A binder for this site on an NAD(P)H-dependent FAD/FMN reductase from Alphaproteobacteria faces a mixed chemical problem. Exposed nonpolar side chains lie among charged groups on the target's helices, with loop backbone at either edge. Covering the nonpolar surface displaces water, but any polar group covered along with it needs a new partner.

Target sequence: MTLRIAAFAGSLSSPSRTRALVEQAAGRTALRFGGTAVTYDLTDLQPSLGRAATLDDLDPTARGIVGDILSADALIVGSPVYKGSYAGLFKHLFDLIDPATLAGKPVLLTATGGGDKHALVIEHQLRPLFAFFEAAVLPTGVYAGGADFCGGQPAAPALLDRLDRAVTQFAPFVERRHAALSTAA

Starting minibinder, 71 residues: SKERLAALAILYNAVFSILLERNRRRAASRGSSAGSEEDAAEDRFLFRLLDLLRRLMREAEAEEEEEERRR

Here is the predicted structure of the unmutated complex.
């Protein structure tokens, strides 16, 4: 019955600004709506992700994590911007996933990069990918550049305001879920 | 100033981390402790503190922008 939020960062770095961003977005969501959050990144799926041709090629731990992501009530994803797009292993994960499993799922899109010209990766790269999945992608995506962080954490007031605005857009899905659970009792 | 904004951001993220850890512990204990009046009061206090810190951070940013315009 507890709302479950999964966050996934397309990063292999440690520390990772992308992971910090999605983790904070998931935490804000869990705190706002009374749920729980778990955060994964590419290091949780390797090494088997890199050589997998199908989900069955993932080792049991990675397969379990993908199952955890696909069964969550809300999904928050983020990628660093590499070469003008999302990370290659980020895309590869979603290449393995049956599109039907994400249909209707509420998804918040995020990205991190080095400069302002990369902010449109959300609209030009991530949103079309999740539109293929027919996910219920939130209207507000969240881009963060390096100057938006302090001590490896989201810090700029405008970024924090945008995170809050994006997170509030989960509300209709949480309300619909709550109503459905109440009538099923 | 830049120094004040950075200090406030560190405090903000520290308070936020406390809230996250409290939420994680409640989930792990599968808790009747979730929803206790004491836990709820502490959460309300911490959220009010986050709101205050957010306001102070906005003020620090506005002051920094004003200082830059004068240069």
């Amino acid at each position: 019955m507890t709302l479950r939020i999964a966050a996934f960062a397309g990063s292999l770095s440690s520390p990772s600004r992308t992971r910090a961003l999605v983790e904070q977005a998931a935490g804000r969501t869990a705190l706002r709506f009374g749920g729980t959050a778990v955060t994964y990144d590419l290091t949780d799926l390797q090494p088997s992700l890199g050589r997998a041709a199908t989900l069955d090629d993932l080792d049991p731990t990675a397969r379990g994590i993908v199952g955890d992501i696909l069964s969550a009530d809300a999904l928050i994803v983020g990628s660093p911007v590499y070469k003008g797009s999302y990370a290659g292993l980020f895309k590869h994960l979603f290449d393995l996933i049956d599109p039907a499993t994400l249909a209707g799922k509420p998804v918040l899109l995020t990205a991190t990069g080095g400069g302002d010209k990369h902010a449109l990766v959300i609209e030009h790269q991530l949103r079309p990918l999740f539109a293929f999945f027919e996910a219920a992608v939130l209207p507000t995506g969240v881009y963060a550049g390096g100057a938006d962080f302090c001590g490896g954490q989201p810090a700029a007031p405008a970024l924090l305001d945008r995170l809050d605005r994006a997170v509030t857009q989960f509300a209709p899905f949480v309300e619909r879920r709550h109503a459905a659970l109440s009538t099923a009792a | 100033s830049k120094e004040r904004l950075a200090a406030l951001a560190i405090l903000y993220n520290a308070v936020f981390s406390i809230l996250l850890e409290r939420n994680r512990r409640r989930a792990a204990s599968r808790g009747s402790s979730a929803g206790s009046e004491e836990d709820a009061a502490e959460d309300r206090f911490l959220f009010r503190l986050l709101d205050l810190l957010r306001r102070l951070m906005r003020e620090a940013e506005a002051e920094e922008e004003e200082e830059e315009r004068r240069r």

All structures and outcomes here are computed predictions, and no binding has been measured.

Binder helix 1 runs across the site. Its L5 and A9 touch target P157 and A155, its Y12 and N13 hydrogen-bond to target R28 and Q24, and its F16, L19, L20 and N23 gather around target L31. From binder helix 2, R54 and R58 reach an acidic patch formed by target D161 and D164. Each step edits the working design, meaning the best so far, and edits are carried forward only if they improve on it.

By the model's reckoning, the A27V variant binds about as well as the starting design. In helix 1, alanine only grazes target T36, whereas valine rests against it. The added contact brings no clear benefit by itself, and the edit is set aside.

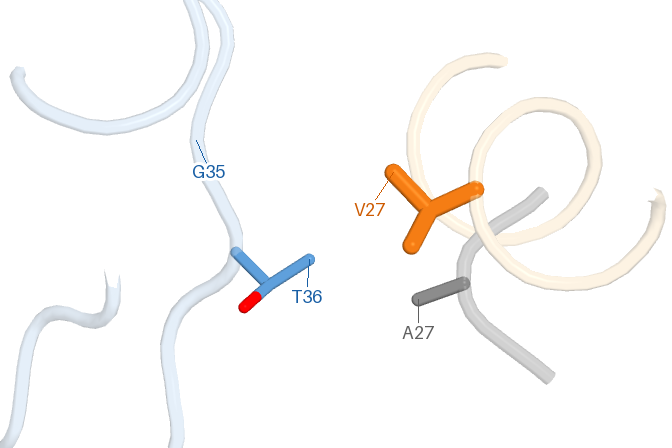
A27V beside target G35 and T36, with the old side chain gray, the new one orange and target residues blue. Throughout, dashed lines are the polar contacts of just the one model drawn; the description keeps to bonds found in a majority of the models.

In the M57S+R58F variant, the binder's predicted hold on the target is far weaker. Both edits lie in helix 2, where M57 brushes target A155, P157 and L160, and R58 forms a salt bridge with target D161. The variant cannot be placed reliably. Losing the charge pair is a plausible cause, but the two edits cannot be separated.

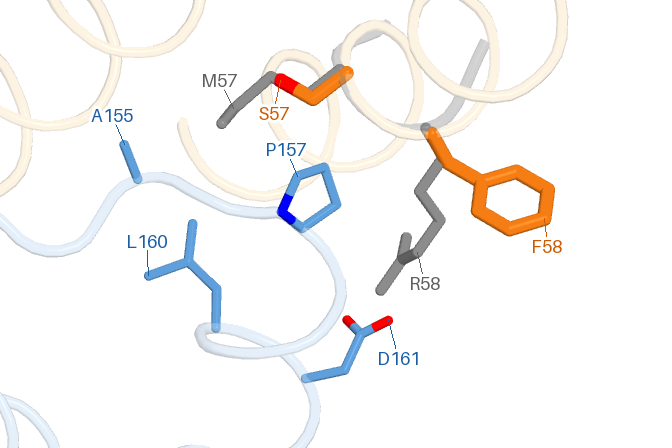
M57S+R58F laid onto the earlier design's pose, with target A155, P157, L160 and D161.

With N13T in place, the target is predicted to be engaged less well than by the working design. Threonine keeps the contact with target Q153 but loses asparagine's hydrogen bonds to target Q24 and the P154 backbone. Binder L5 and A9 also lose their packing, which suggests that a short, branched side chain here seats helix 1 less well.

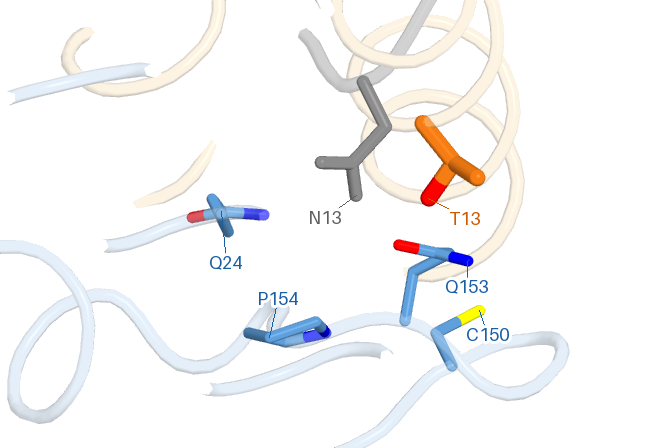
N13T with target Q24, C150, Q153 and P154.

Predicted binding improves after E61Q. Glutamate and glutamine both lie against target P157 from helix 2, so the contacts do not explain the gain. Removing a negative charge near the target's acidic patch may help. The working design now carries Q61.

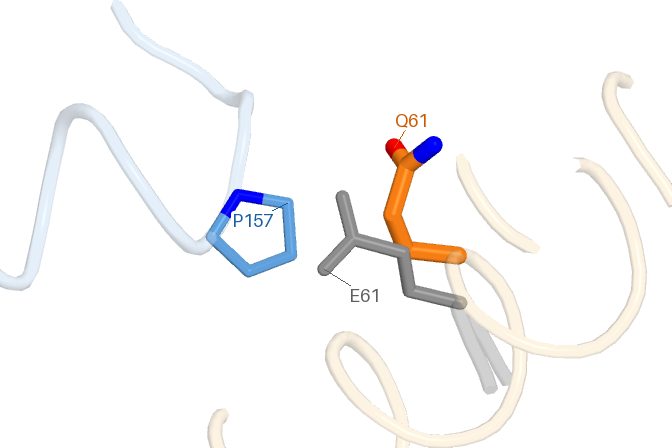
E61Q beside target P157.

The model rates L5Y+F16S+Q61M a far weaker binder than the working design. Binder L5 and Q61 normally touch target P157, while the F16 ring lies across target Q24, R28 and L31. Serine cannot cover that surface, but with three edits and no dependable structure, the cause stays uncertain.

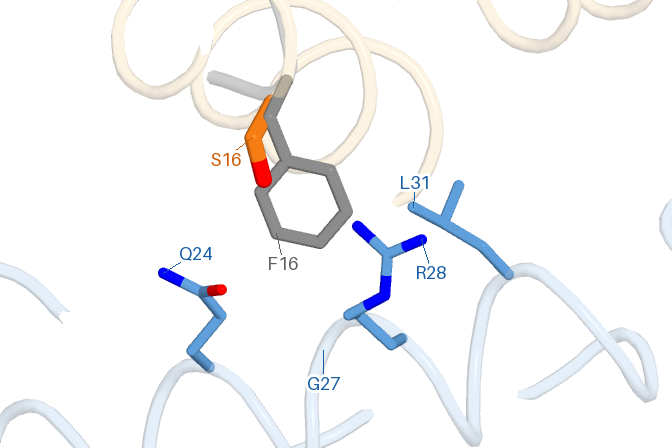
F16S with target Q24, G27, R28 and L31.

In the F16Y+A27V+R54Y variant, the computed hold is much weaker. Binder Y16 keeps the ring packing and adds hydrogen bonds to the backbone of target Q24 and R28, and binder V27 meets target T36. Binder Y54 hydrogen-bonds to target D161, but arginine's salt bridges to D161 and D164 disappear, as does the bridge from binder R58. The new contacts may be poor compensation for the lost charge pairs.

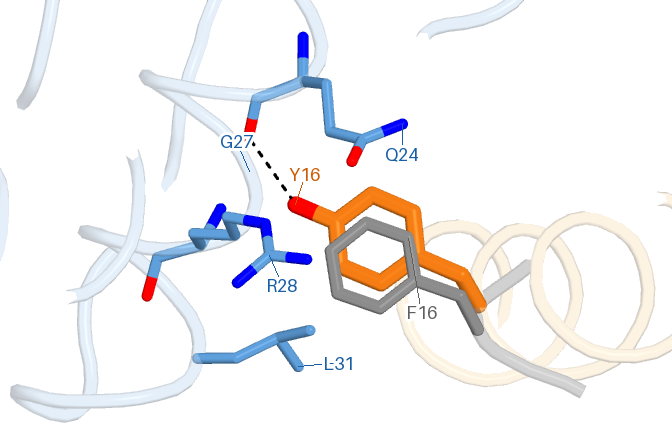
F16Y with target Q24, G27, R28 and L31.

With N13D+R54M in place, modelled engagement is far worse, and no trustworthy arrangement emerges. Aspartate cannot donate the hydrogen bond that binder N13 gives to the target P154 backbone, and methionine cannot form salt bridges with target D161 and D164. Both edits also make the binder more negative, which may matter near these acids.

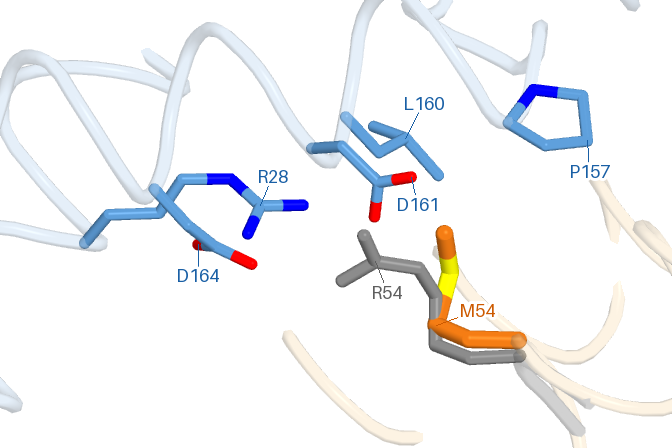
R54M laid onto the earlier design's pose, with target R28, P157, L160, D161 and D164.

Predicted binding deteriorates sharply after A9I. The methyl group of binder A9 fits against target C150 and A155, whereas the isoleucine variant finds no convincing fit. This single edit suggests that helix 1 passes too close to the target loop to admit a bulky, branched side chain.

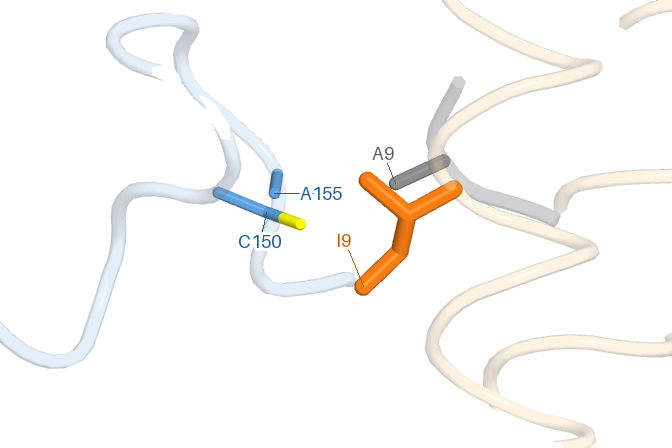
A9I with target C150 and A155.

By the model's reckoning, L20Y+R58K binds far more weakly than the working design. Binder Y20 still touches target G27 but trades leucine's contact with target L31 for one with A37. Binder K58 keeps the salt bridge to target D161 and also touches target P157. Reduced cover of L31 may be costly, although lysine could also be an imperfect substitute for arginine.

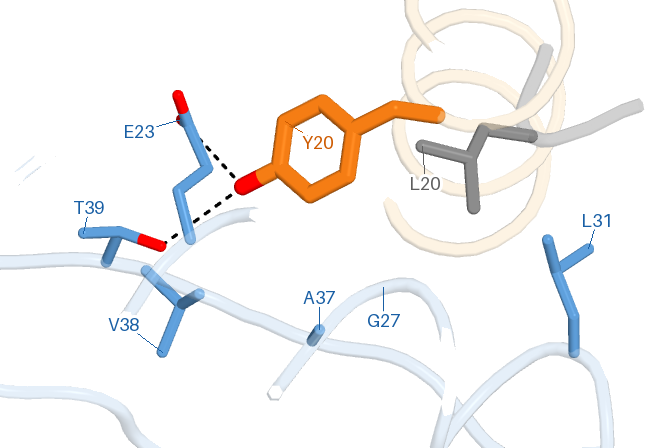
L20Y with target E23, G27, L31, A37, V38 and T39.

In the N13M+F16Y+R30Q variant, the expected hold is far weaker. Along helix 1, these edits remove the amide that bonds to target Q24 and P154, add a hydroxyl to the ring over target L31, and replace an arginine that only skims target T2. The variant's placement is uncertain, so contacts cannot identify the damaging edit.

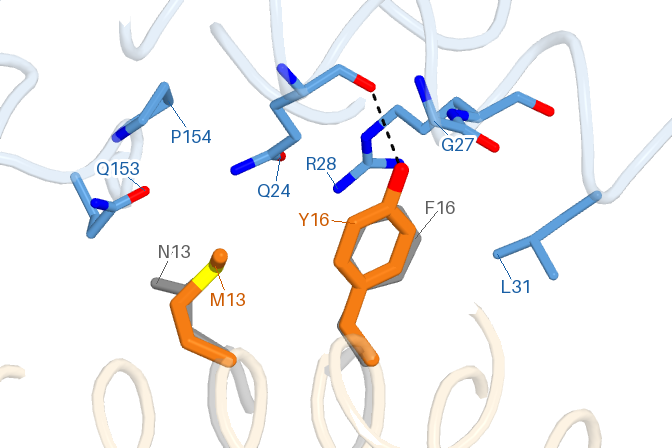
N13M+F16Y with target Q24, G27, R28, L31, Q153 and P154.

With F16T+R58W in place, the target is engaged far less well in the prediction, which yields no reliable complex. Threonine is too small to reproduce the ring's spread over target Q24, R28 and L31, and tryptophan has no charge to offer target D161. Either loss could account for the result.

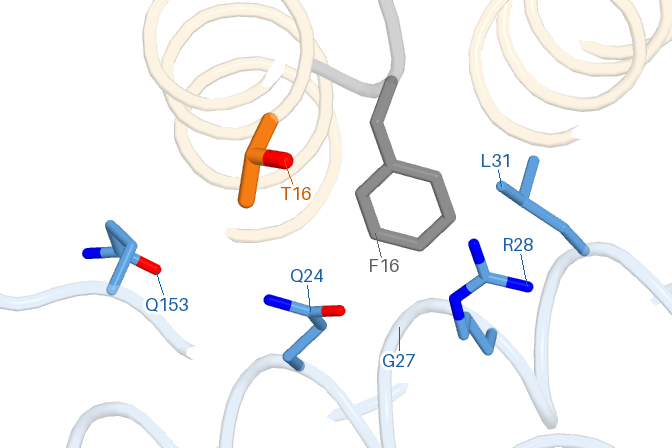
F16T with target Q24, G27, R28, L31 and Q153.

Computed binding falls steeply after F16N+R58L. The same ring and salt bridge are given up, now for a small amide and an aliphatic side chain, and again the binder has no well-defined position. Because both sites change together, their separate contributions remain unknown.

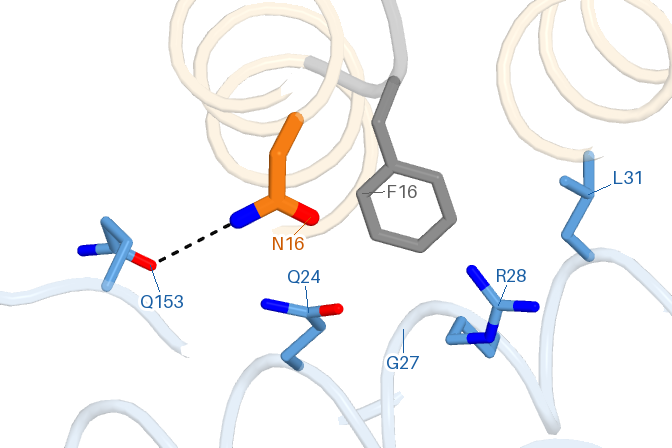
F16N with target Q24, G27, R28, L31 and Q153.

The model judges F16R+N23M a much weaker binder and cannot settle on its placement. Arginine puts a positive charge where phenylalanine lay against target R28, so repulsion is possible. Methionine, meanwhile, cannot make the hydrogen bond from binder N23 to the backbone of target G35.

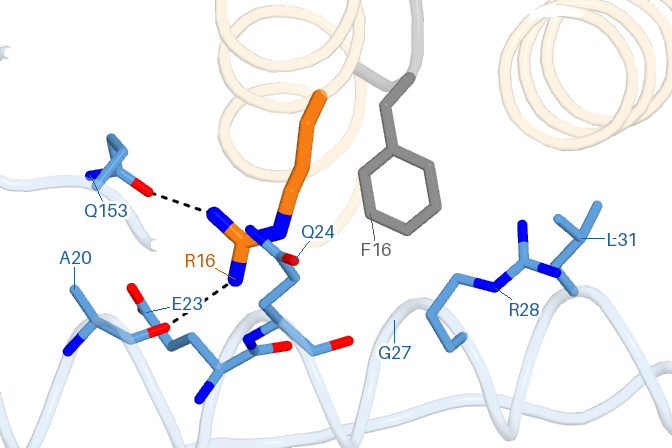
F16R with target A20, E23, Q24, G27, R28, L31 and Q153.

In the L5I+N23R variant, the predicted hold is far weaker. Binder I5 scarcely reaches target P157, against which leucine packed, and binder R23 retains target L31 but loses the backbone bond to target G35. Binder R54 and M57 gain some packing, apparently too little to offset looser contacts at both ends of the site.

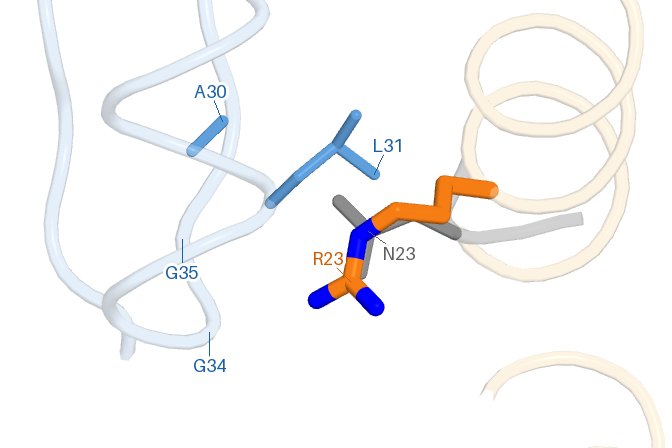
N23R with target A30, L31, G34 and G35.

With N23H+A27V in place, the target is predicted to be engaged better than by the working design. Histidine keeps the contact with target L31 and the G35 backbone bond, adds a bond to the target A30 backbone, and lays its ring against A30 and G34. Valine meets target T36, while binder L19 slips away from target L31. Since A27V alone made little difference earlier, histidine probably supplies the gain, perhaps with valine's help. Both edits join Q61 in the working design.

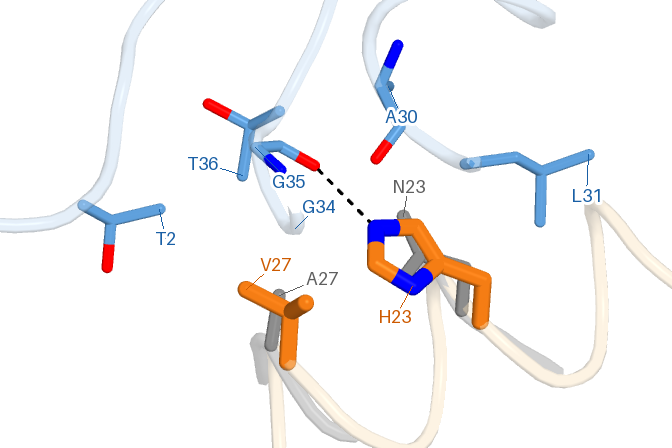
N23H+A27V with target T2, A30, L31, G34, G35 and T36.

Modelled binding deteriorates greatly after A9L+V27I. Both edits enlarge side chains that already touch the target, binder A9 at target A155 and binder V27 at target T36, and no credible complex results. Crowding at position 9 would agree with A9I, though I27 may contribute.

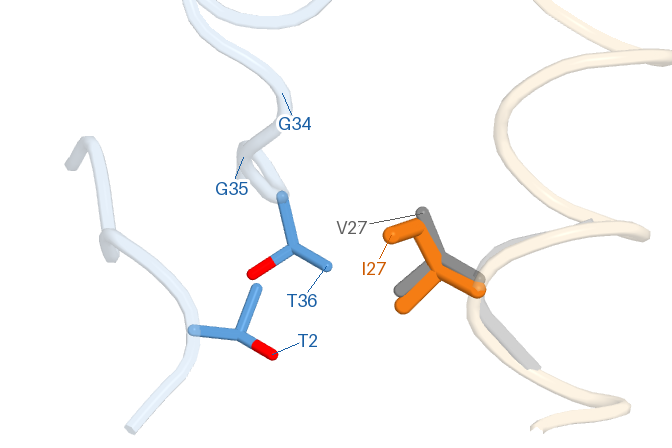
V27I with target T2, G34, G35 and T36.

By the model's reckoning, H23Q+R54Q+Q61E is a weaker binder than the working design. Binder Q23 preserves histidine's backbone bonds but no longer packs against target A30. Binder Q54 replaces the salt bridges to target D161 and D164 with neutral hydrogen bonds, and E61 restores the glutamate previously disfavored beside target P157. Among other shifts, binder I10 and N13 lose contacts with target C150 and P154. Poorer charge matching is a reasonable inference, but no edit is isolated.

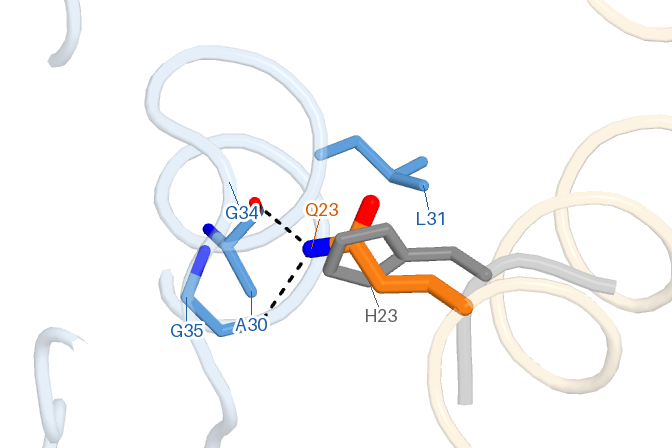
H23Q with target A30, L31, G34 and G35.

In the N13F+L19R+F47R variant, the predicted hold is stronger. Binder F13 lies against target Q153 without asparagine's hydrogen bonds, so those bonds are dispensable in this setting. Binder R19 rests on target L31, which leucine had only grazed, while position 47 in helix 2 makes no steady contact before or after. Binder R30 gains a hydrogen bond to target T2, and binder A9 shifts from target A155 to C150. The credit cannot be divided, and all three edits are kept.

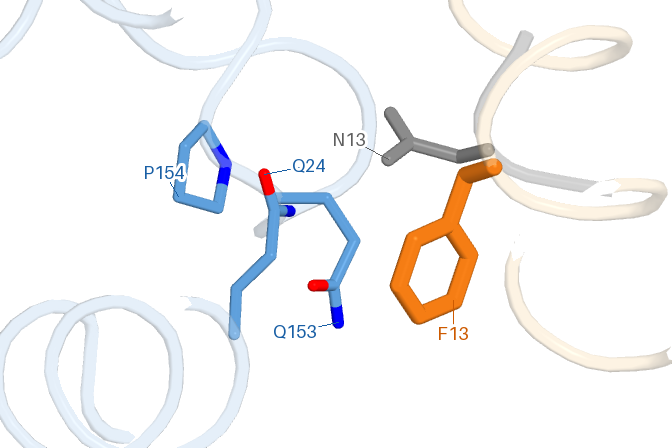
N13F with target Q24, Q153 and P154.

The best design overall carries N13F+L19R+N23H+A27V+F47R+E61Q. It is predicted to bind far better than the start, and its interface is modelled with confidence.

Final sequence: SKERLAALAILYFAVFSIRLERHRRRVASRGSSAGSEEDAAEDRFLRRLLDLLRRLMREAQAEEEEEERRR

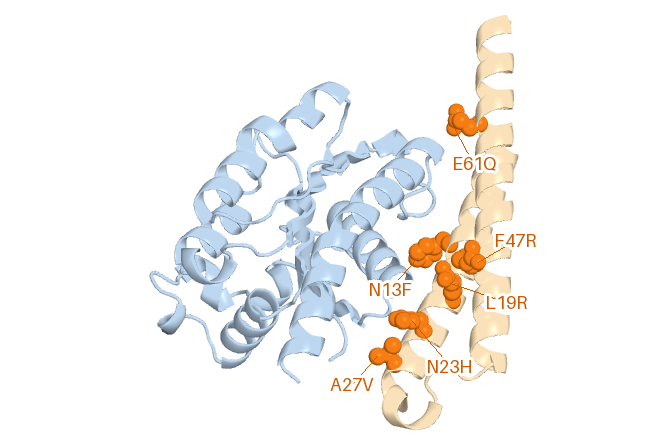
The final complex, with the target pale blue, the binder pale orange and side chains that differ from the start as orange spheres.

On binder helix 1, the predictions favor a small alanine at position 9, with L5 against target P157, F16 and L20 over target G27 and L31, and H23 both packing against and hydrogen-bonding to the adjacent target backbone. Binder Y12 bonds to target R28 but is untested, and binder F13, R19 and V27 are favored only in combinations. On helix 2, the predictions favor arginines at 54 and 58 facing the target's D161 and D164 patch, and neutral glutamine over glutamate at 61. Single edits argue against isoleucine at 9 and threonine at 13. Combined edits warn, less specifically, against replacing binder L5, F16 or L20, giving up the backbone bonding at 23, or removing positive charge opposite the target's acidic patch.